Scientist: The target is a plasmid stabilization protein from the Chryseobacterium group: MYIFWTNRAKSDLEILEDFLIENWGFDVLEDFYEILERKISLLENGNLIHQKYEDTEFHKLLVTKHNSIIYEISGNQINLLNMINNFRNPDSNYNLITEK

The starting nanobody, numbered sequentially along its chain, is: EVQLVESGGGLVQPGGSLRLSCAASGFTSSDLLMSWVRQAPGKGLEWVATISLGDASKYYVDSVKGRFTISRDNAKKSLYLQMNSLRAEDTAVYYCARLLGLRAVRTGEVDIAHRGQGTLVTVSS

Backbone model:
């Protein structure tokens, strides 16, 4: 499977990266990247069962207890759409992902 | 499988500039962090710079800050290192690398998942 980072997903990652550095320090960012790389590798290699995101056609990948990636599958490609905060209001996350 | 091919090395005088390029092929769509490392004659590997998936977060070893600029083009799966104000101590084989996480940025320890064959940069009169 080929992983494609949309501009929105890249922007979400950059914002999270800055937040982690500013509020928790570089060692937390270091730990986050180790987890993220492992999770993306599982997704790329097909070594996980895709979980559906609510009532949508999209899928959710749990990265840390605080953050998930929303993605879609298109043929042999996986499009990463968003990174969301797991503890933010579910309606806000849903509206953000489904509005376009 | 991942393949990384460096280019742009050569002989240059002190104070000169070079631009290194790295072409990535194979399974590189998951490359969140891309790095340059170098090996001077008779020395071990030294981490030089790391860039995150966007170009917003760039990290450099102190000895190259202000002189080197790392960049990437995700559409072309390419990584670049613009080297200005080159010094004799910059002489090394430069490698495009995928490192494991951000440990090198904090500690300088190089833990390479993949690298290319390297491109030689010689800074000499």
């Amino acid at each position: 499977m080929y992983i494609f980072w949309t501009n929105r997903a890249k922007s979400d990652l950059e914002i999270l990266e800055d937040f982690l550095i500013e509020n928790w320090g570089f060692d937390v960012l270091e730990d986050f990247y180790e987890i993220l790389e492992r999770k993306i590798s599982l997704l790329e290699n097909g070594n996980l069962i895709h979980q559906k995101y609510e009532d949508t056609e999209f899928h959710k990948l749990l990265v840390t207890k605080h953050n998930s990636i929303i993605y879609e599958i298109s043929g042999n490609q996986i499009n990463l759409l968003n990174m969301i905060n797991n503890f933010r209001n579910p309606d806000s996350n849903y509206n953000l992902i489904t509005e376009k | 499988e991942v393949q990384l091919v460096e280019s742009g090395g050569g002989l240059v005088q002190p104070g000169g500039s070079l631009r290194l390029s790295c072409a990535a092929s194979g399974f590189t769509s998951s490359d969140l962090l891309m790095s340059w490392v170098r090996q001077a004659p008779g020395k071990g590997l030294e981490w030089v710079a790391t860039i995150s998936l966007g170009d917003a977060s760039k990290y450099y070893v102190d000895s190259v800050k202000g002189r080197f600029t790392i960049s990437r083009d995700n559409a072309k799966k390419s990584l670049y290192l613009q080297m200005n104000s080159l010094r004799a101590e910059d002489t090394a084989v430069y490698y495009c690398a995928r490192l494991l996480g951000l440990r090198a940025v904090r500690t300088g320890e190089v833990d390479i998942a993949h690298r290319g064959q390297g491109t030689l940069v010689t800074v000499s009169s």

Every structure and binding effect here is a computational prediction, not a measurement.

True or false: the replacements Ser52Arg and Leu102Lys would cost the nanobody some binding.

Colleague: True, predicted binding is lost. In the binder's CDR3 loop, Leu102 rests against the target's Phe26, Leu29, Glu30 and Tyr33, while Ser52 in CDR2 only grazes target Glu17 and Tyr33. The mutant cannot be placed reliably. Lysine's charge may suit that largely hydrophobic patch poorly, but either replacement could be responsible.

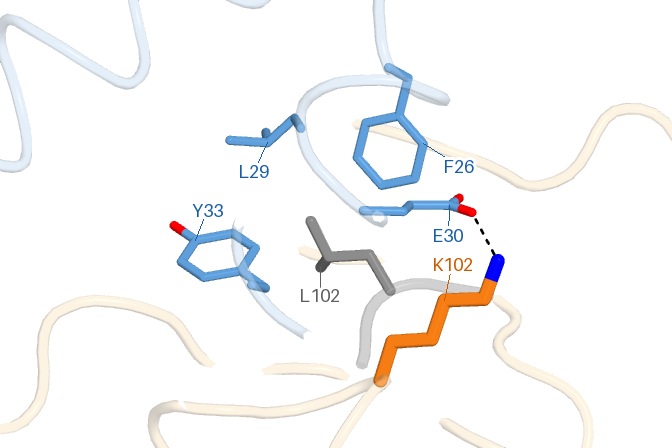
Leu102Lys, with the old side chain gray, the new one orange, and target Phe26, Leu29, Glu30 and Tyr33 blue. Throughout, dashed lines are the polar contacts of just the one model drawn; the text follows the consensus of the predictions, so the two can differ.

Scientist: Does Leu102Tyr alone improve binding?

Colleague: No, it makes predicted binding worse. An aromatic ring might seem a natural partner for the target's Phe26 and Tyr33, yet no dependable pose emerges. Leucine's smaller, branched side chain probably fits this spot better than a broad, rigid ring.

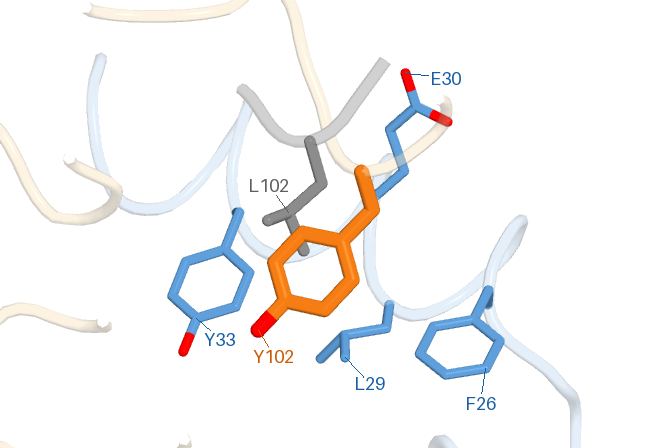
Leu102Tyr beside target Phe26, Leu29, Glu30 and Tyr33.

Scientist: Do Leu32Val and Val105Met undermine what the running best already does well?

Colleague: Yes, they are predicted to undermine it. Binder Leu32 in CDR1 nestles against target Trp5, Tyr33, Leu36 and Glu37, and Val105 in CDR3 meets target Phe26. The new contacts are uncertain. Valine may fall short of leucine's partners, or the longer methionine may fit awkwardly.

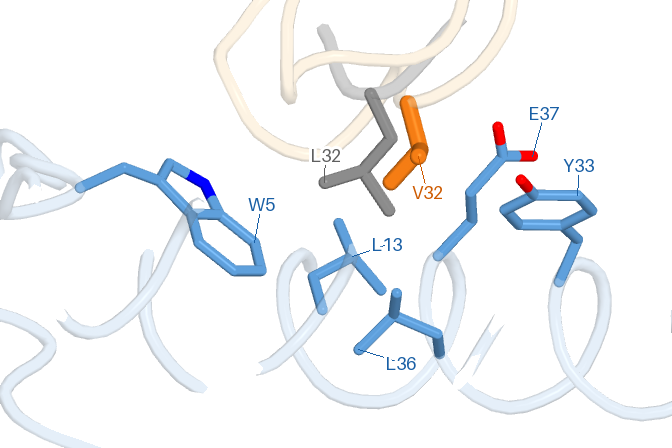
Leu32Val among target Trp5, Leu13, Tyr33, Leu36 and Glu37.

Scientist: Suppose Phe27Leu and Leu53Asp were present. Would this become a poorer binder?

Colleague: Yes, a far poorer one in the predictions. Phe27 in CDR1 only brushes target Tyr2, whereas Leu53 in CDR2 lies against target Trp5, Lys10 and Leu13. Aspartate could in principle pair with that lysine, but burying a charge beside tryptophan and leucine is costly. That remains an inference, with two replacements and no trustworthy pose.

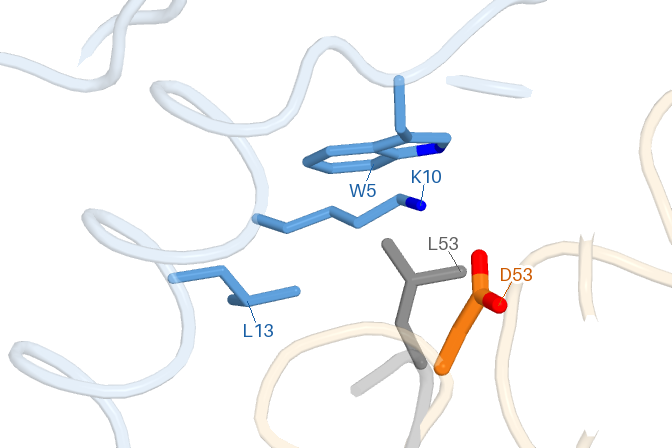
Leu53Asp laid onto the earlier design's pose, with target Trp5, Lys10 and Leu13.

Scientist: Quick question: do Leu33Phe and Ala56Tyr make it bind better?

Colleague: No, it is predicted to bind worse. Binder Leu33 in CDR1 touches target Tyr33, and Ala56 in CDR2 touches target Glu14. Both replacements add aromatic bulk and might crowd the interface, though the mutant's placement is too uncertain to show it.

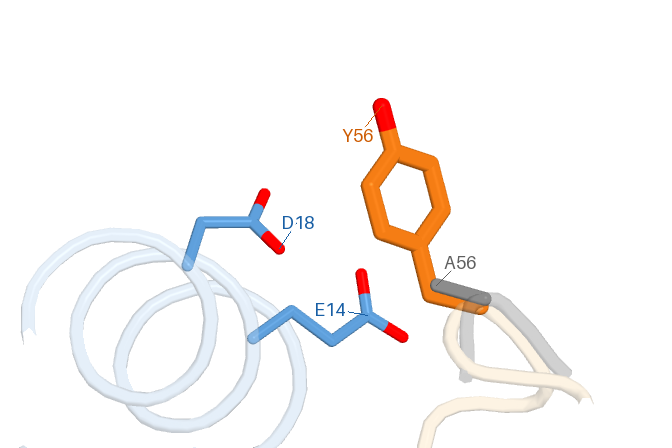
Ala56Tyr near target Glu14 and Asp18.

Scientist: True or false: Ser52His with Asp55Tyr would cost some binding.

Colleague: True, and the predicted loss is large. Both original CDR2 residues make only glancing contact, Ser52 with target Glu17 and Tyr33, and Asp55 with target Glu14. Those contacts don't explain the loss, and the mutant has no convincing pose. Perhaps the loop cannot accommodate the rings.

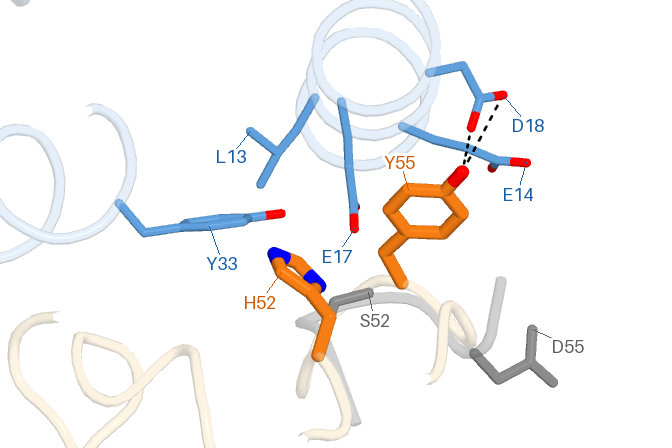
Asp55Tyr and Ser52His with target Leu13, Glu14, Glu17, Asp18 and Tyr33.

Scientist: Do Gly101Ser and Leu102Phe improve binding?

Colleague: No, computed binding is worse, and the binding arrangement is unresolved. Gly101 in CDR3 skims target Glu37, and serine could restrict the backbone shapes that glycine allows. Phenylalanine puts another ring where leucine meets the patch around target Phe26, so the result agrees with the tyrosine mutant without isolating the cause.

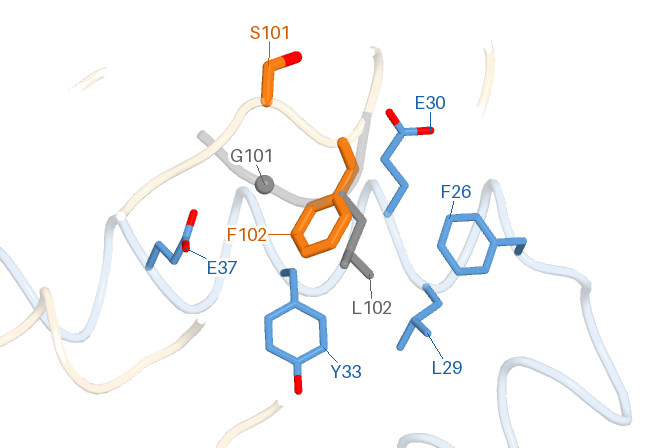
Leu102Phe and Gly101Ser laid onto the earlier design's pose, with target Phe26, Leu29, Glu30, Tyr33 and Glu37.

Scientist: Does Arg106Tyr undermine the running best?

Colleague: Yes, it weakens predicted binding. Arg106 in CDR3 lies against target Phe26 and forms a salt bridge with target Glu30. Where tyrosine would sit is unclear, but it has no positive charge to offer the glutamate, a plausible reason for the loss. The starting design remains the running best.

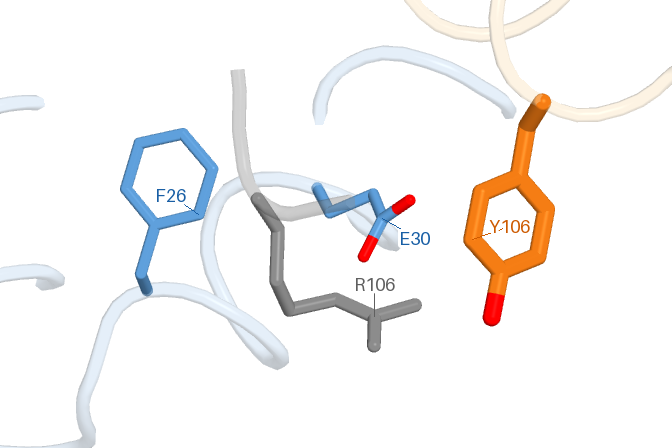
Arg106Tyr laid onto the earlier design's pose, with target Phe26 and Glu30.

Scientist: Suppose Ala56Arg and Ser57Val were present. Would the binder be poorer?

Colleague: No, it is predicted to be better. In CDR2, alanine's contact with target Glu14 gives way to an arginine that reaches target Asp18 and forms a salt bridge. Position 57 trades serine's hydrogen bond to target Glu17 for valine's packing against Glu17 and Leu29. Charge pairing, added nonpolar contact or both could account for the gain. Both replacements enter the running best.

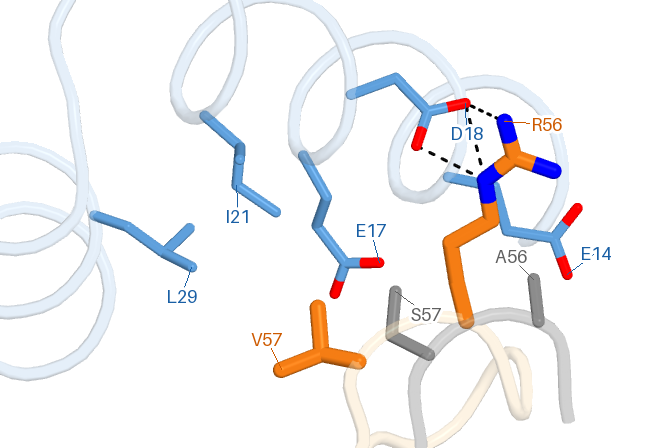
Ala56Arg and Ser57Val with target Glu14, Glu17, Asp18, Ile21 and Leu29.

Scientist: Quick question: does Gly54Thr make it bind better?

Colleague: Yes, predicted binding goes up. Glycine at this CDR2 position hardly reaches target Glu14. Threonine fits against Leu13, Glu14 and Glu17 on the target helix and hydrogen-bonds to Glu17. Having both a methyl and a hydroxyl group seems to suit this mixed hydrophobic and acidic surface. Thr54 is carried forward.

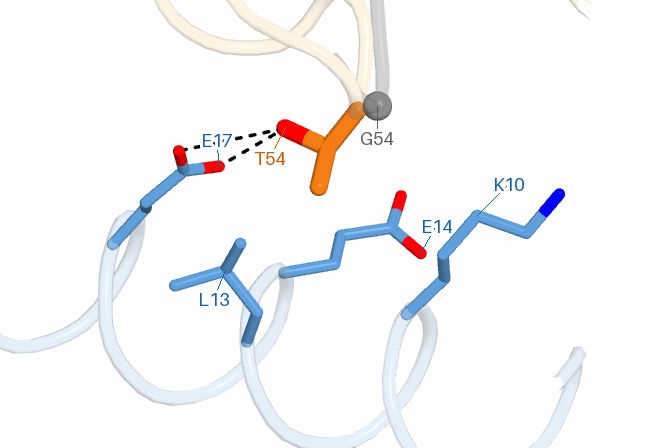
Gly54Thr beside target Lys10, Leu13, Glu14 and Glu17.

Scientist: True or false: Asp31Leu with Thr54Gly would cost some binding.

Colleague: True, modelled binding falls. Glycine gives up threonine's packing and hydrogen bond, leaving faint contact with target Glu14 and Glu17. Position 31 in CDR1 has no lasting target contact before or after. Nearby, binder Thr28 gains hydrogen bonds to target Ile3 and Glu44, and binder Leu32 gains contact with target Tyr33, but these apparently don't compensate.

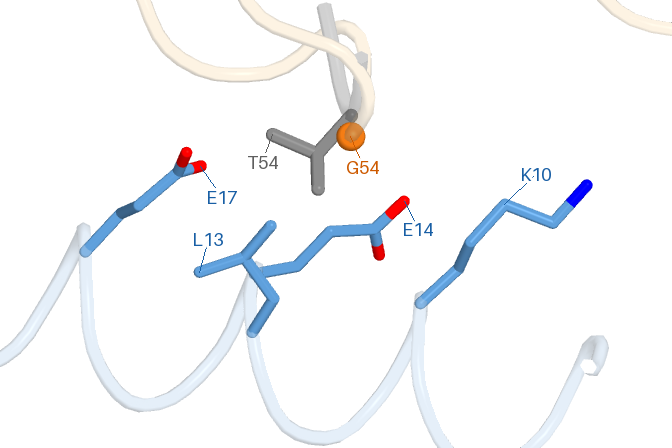
Thr54Gly beside target Lys10, Leu13, Glu14 and Glu17.

Scientist: Do Arg56Ala and Val57His improve binding?

Colleague: No, they make predicted binding worse. In the running best, Arg56 forms salt bridges with target Glu14 and Asp18, whereas alanine merely touches Glu14. Histidine keeps valine's contact with target Glu17, exchanges Leu29 for Ile21 and hydrogen-bonds to Asp18. Binder Thr54 also loses its hold on target Leu13 and Glu17, so some of the cost may come from disturbing a neighbor.

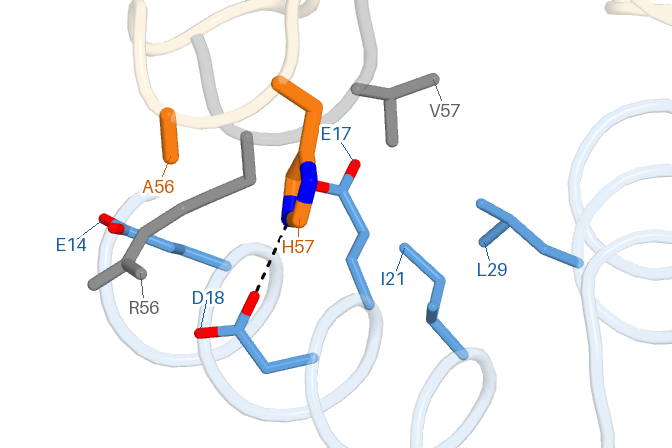
Val57His and Arg56Ala with target Glu14, Glu17, Asp18, Ile21 and Leu29.

Scientist: Do Thr54Gly and Arg56Ala undermine what the running best does well?

Colleague: Yes, predicted binding drops sharply. Threonine's packing and hydrogen bond vanish along with arginine's salt bridges. Ala56 rests on target Glu14 and Glu17, binder Ser52 gains a hydrogen bond to target Glu17, and binder Leu32 picks up target Tyr33. The mutant falls further behind than the earlier running best with Gly54 and Arg56, suggesting that the arginine contributes in its own right.

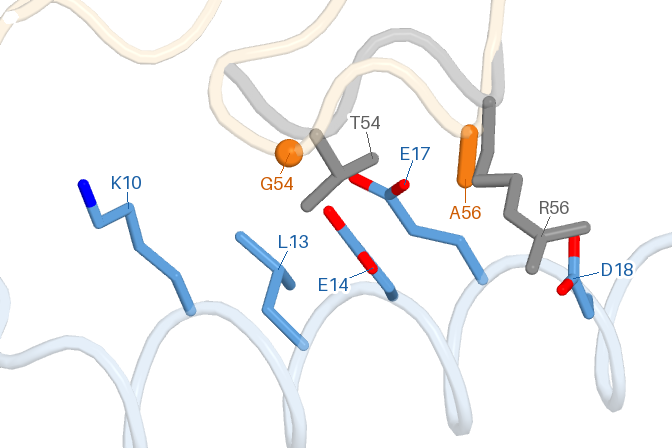
Arg56Ala and Thr54Gly with target Lys10, Leu13, Glu14, Glu17 and Asp18.

Scientist: Suppose Phe27Tyr and Gly101Lys were present. Would this be a poorer binder?

Colleague: Yes, it is predicted to be much poorer. In the running best, Phe27 contacts target Met1 and Tyr2, while tyrosine keeps only Tyr2. Gly101's backbone hydrogen bond to target Glu37 gives way to lysine lying against target Glu34.

Binder Arg98 and Arg106 gain salt bridges to target Glu37 and Asp27, respectively, and binder Leu32 gains target Tyr33. However, binder Leu53 leaves target Lys10, and binder Val57 leaves target Glu17 and Leu29. Extra charge pairs apparently cannot make up for the lost fit.

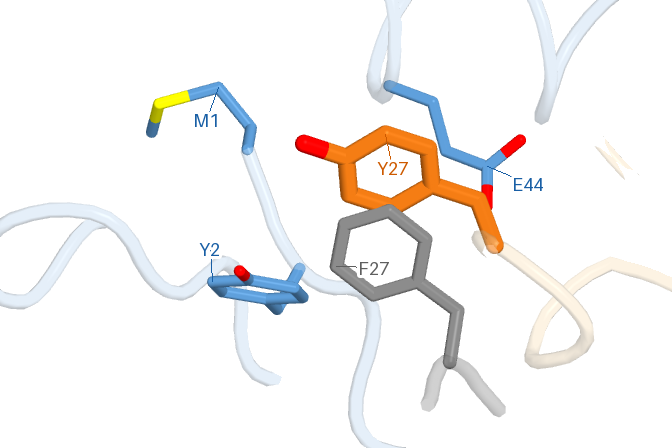
Phe27Tyr near target Met1, Tyr2 and Glu44.

Scientist: Quick question: do Phe27Val and Leu33Phe make it bind better?

Colleague: No, computed binding is far worse. The smaller Val27 retains target Tyr2 but loses Met1, while Phe33 contacts target Tyr33 as leucine does. Again binder Arg106 gains a salt bridge to target Asp27 as binder Val57 loses target Glu17 and Leu29. These CDR1 replacements may shift how the nanobody sits, though neither can be singled out.

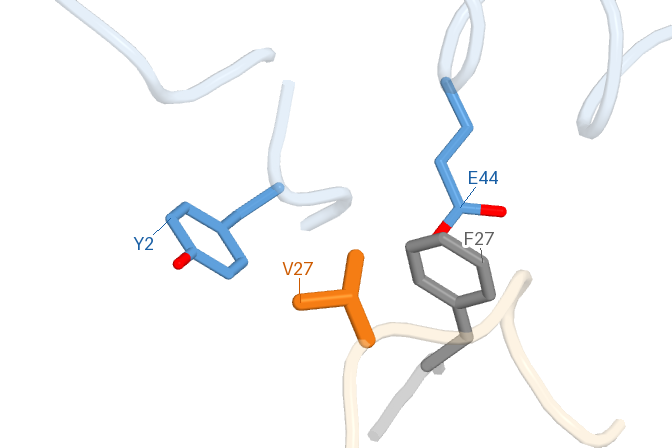
Phe27Val with target Tyr2 and Glu44, the old binder laid onto the new pose.

Scientist: True or false: Asp31Leu with Leu100His would cost some binding.

Colleague: False, it gains predicted binding. Position 31 still makes no consistent target contact, and position 100 in CDR3 only grazes target Glu37 with either side chain, so direct contacts don't explain it. Binder Thr28, however, gains a backbone-to-backbone hydrogen bond with Ile3 in a target strand, plus a hydrogen bond to target Glu44. Both also appear in the other Asp31Leu mutant, hinting that Leu31 reshapes CDR1, though His100 may contribute to the gain. Both replacements join the running best.

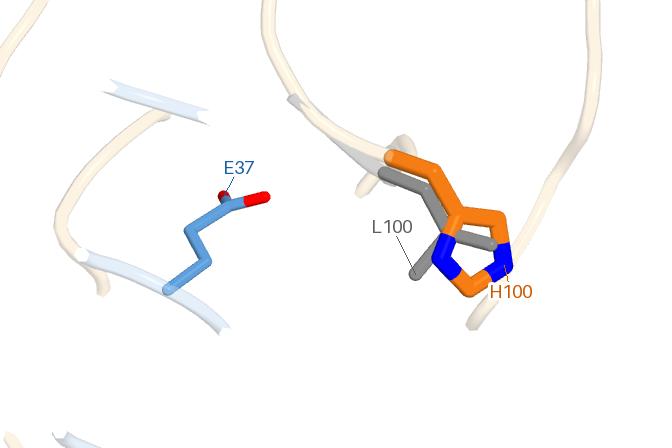
Leu100His beside target Glu37.

Scientist: On this background, do Arg56Ala and Val57His improve binding?

Colleague: No, predicted binding is worse here too. The salt bridges to target Glu14 and Asp18 disappear. His57 hydrogen-bonds to target Glu17 and Asp18 and again exchanges Leu29 for Ile21. Binder Thr54 gains target Lys10 but loses Leu13 and its hydrogen bond to Glu17, while binder Leu32 loses target Glu37. Histidine's hydrogen bonds seem too little in return, and the running best stands.

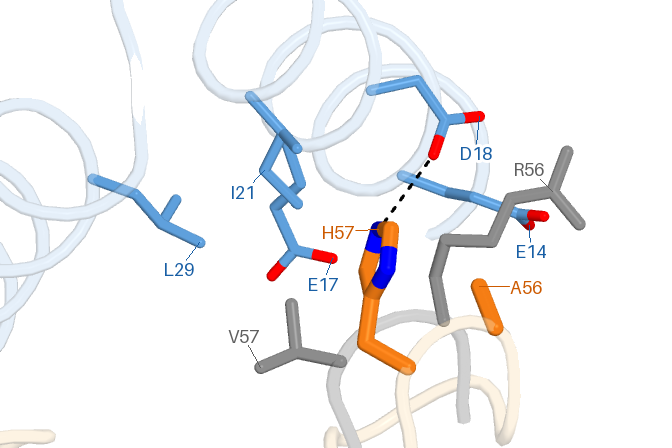
Val57His and Arg56Ala beside target Glu14, Glu17, Asp18, Ile21 and Leu29.

Scientist: Which design is best overall?

Colleague: The one carrying Asp31Leu, Gly54Thr, Ala56Arg, Ser57Val and Leu100His. It is predicted to bind far better than the start, with a confidently modelled interface. Its sequence is: EVQLVESGGGLVQPGGSLRLSCAASGFTSSLLLMSWVRQAPGKGLEWVATISLTDRVKYYVDSVKGRFTISRDNAKKSLYLQMNSLRAEDTAVYYCARLHGLRAVRTGEVDIAHRGQGTLVTVSS

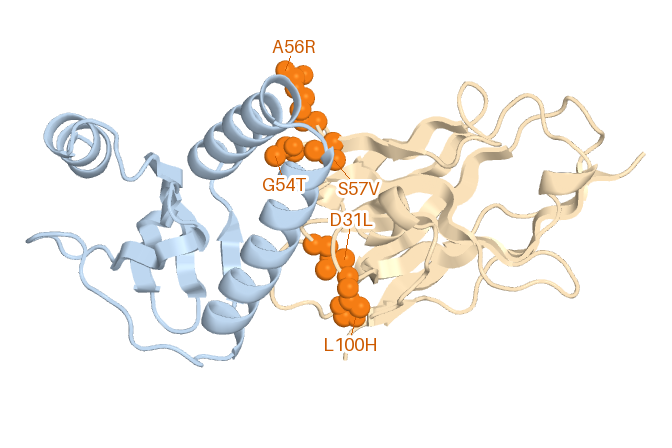
The whole final complex, with the target pale blue, the binder pale orange and side chains that differ from the start as orange spheres.

Scientist: So what does this target want from a binder?

Colleague: The predictions favor a CDR2 that complements the target's acidic helix. That means a small side chain able to pack and hydrogen-bond, Thr54, at target Glu17; a long positive one, Arg56, at target Glu14 and Asp18; and a compact hydrophobic one, Val57, against target Glu17 and Leu29.

They also favor keeping the binder's leucines on the target's aromatics: Leu32 and Leu53 on Trp5, Leu33 on Tyr33, and Leu102 on Phe26 and Tyr33. Binder Tyr59, Val105 and Arg106 gather around target Phe26, with the arginine also pairing with target Glu30. Backbone hydrogen bonds link binder Thr28 to target Ile3 and binder Gly101 to target Glu37.

The clearest things to avoid in the binder are tyrosine at 102 or 106 and glycine at 54. Less certainly, because the replacements come in pairs, the predictions disfavor charge at 53 or 102, bulk at 33 or 52, shortening Leu32, and replacing Phe27 or Gly101. A new salt bridge or hydrogen bond is no promise of better predicted binding when existing packing is lost along the way.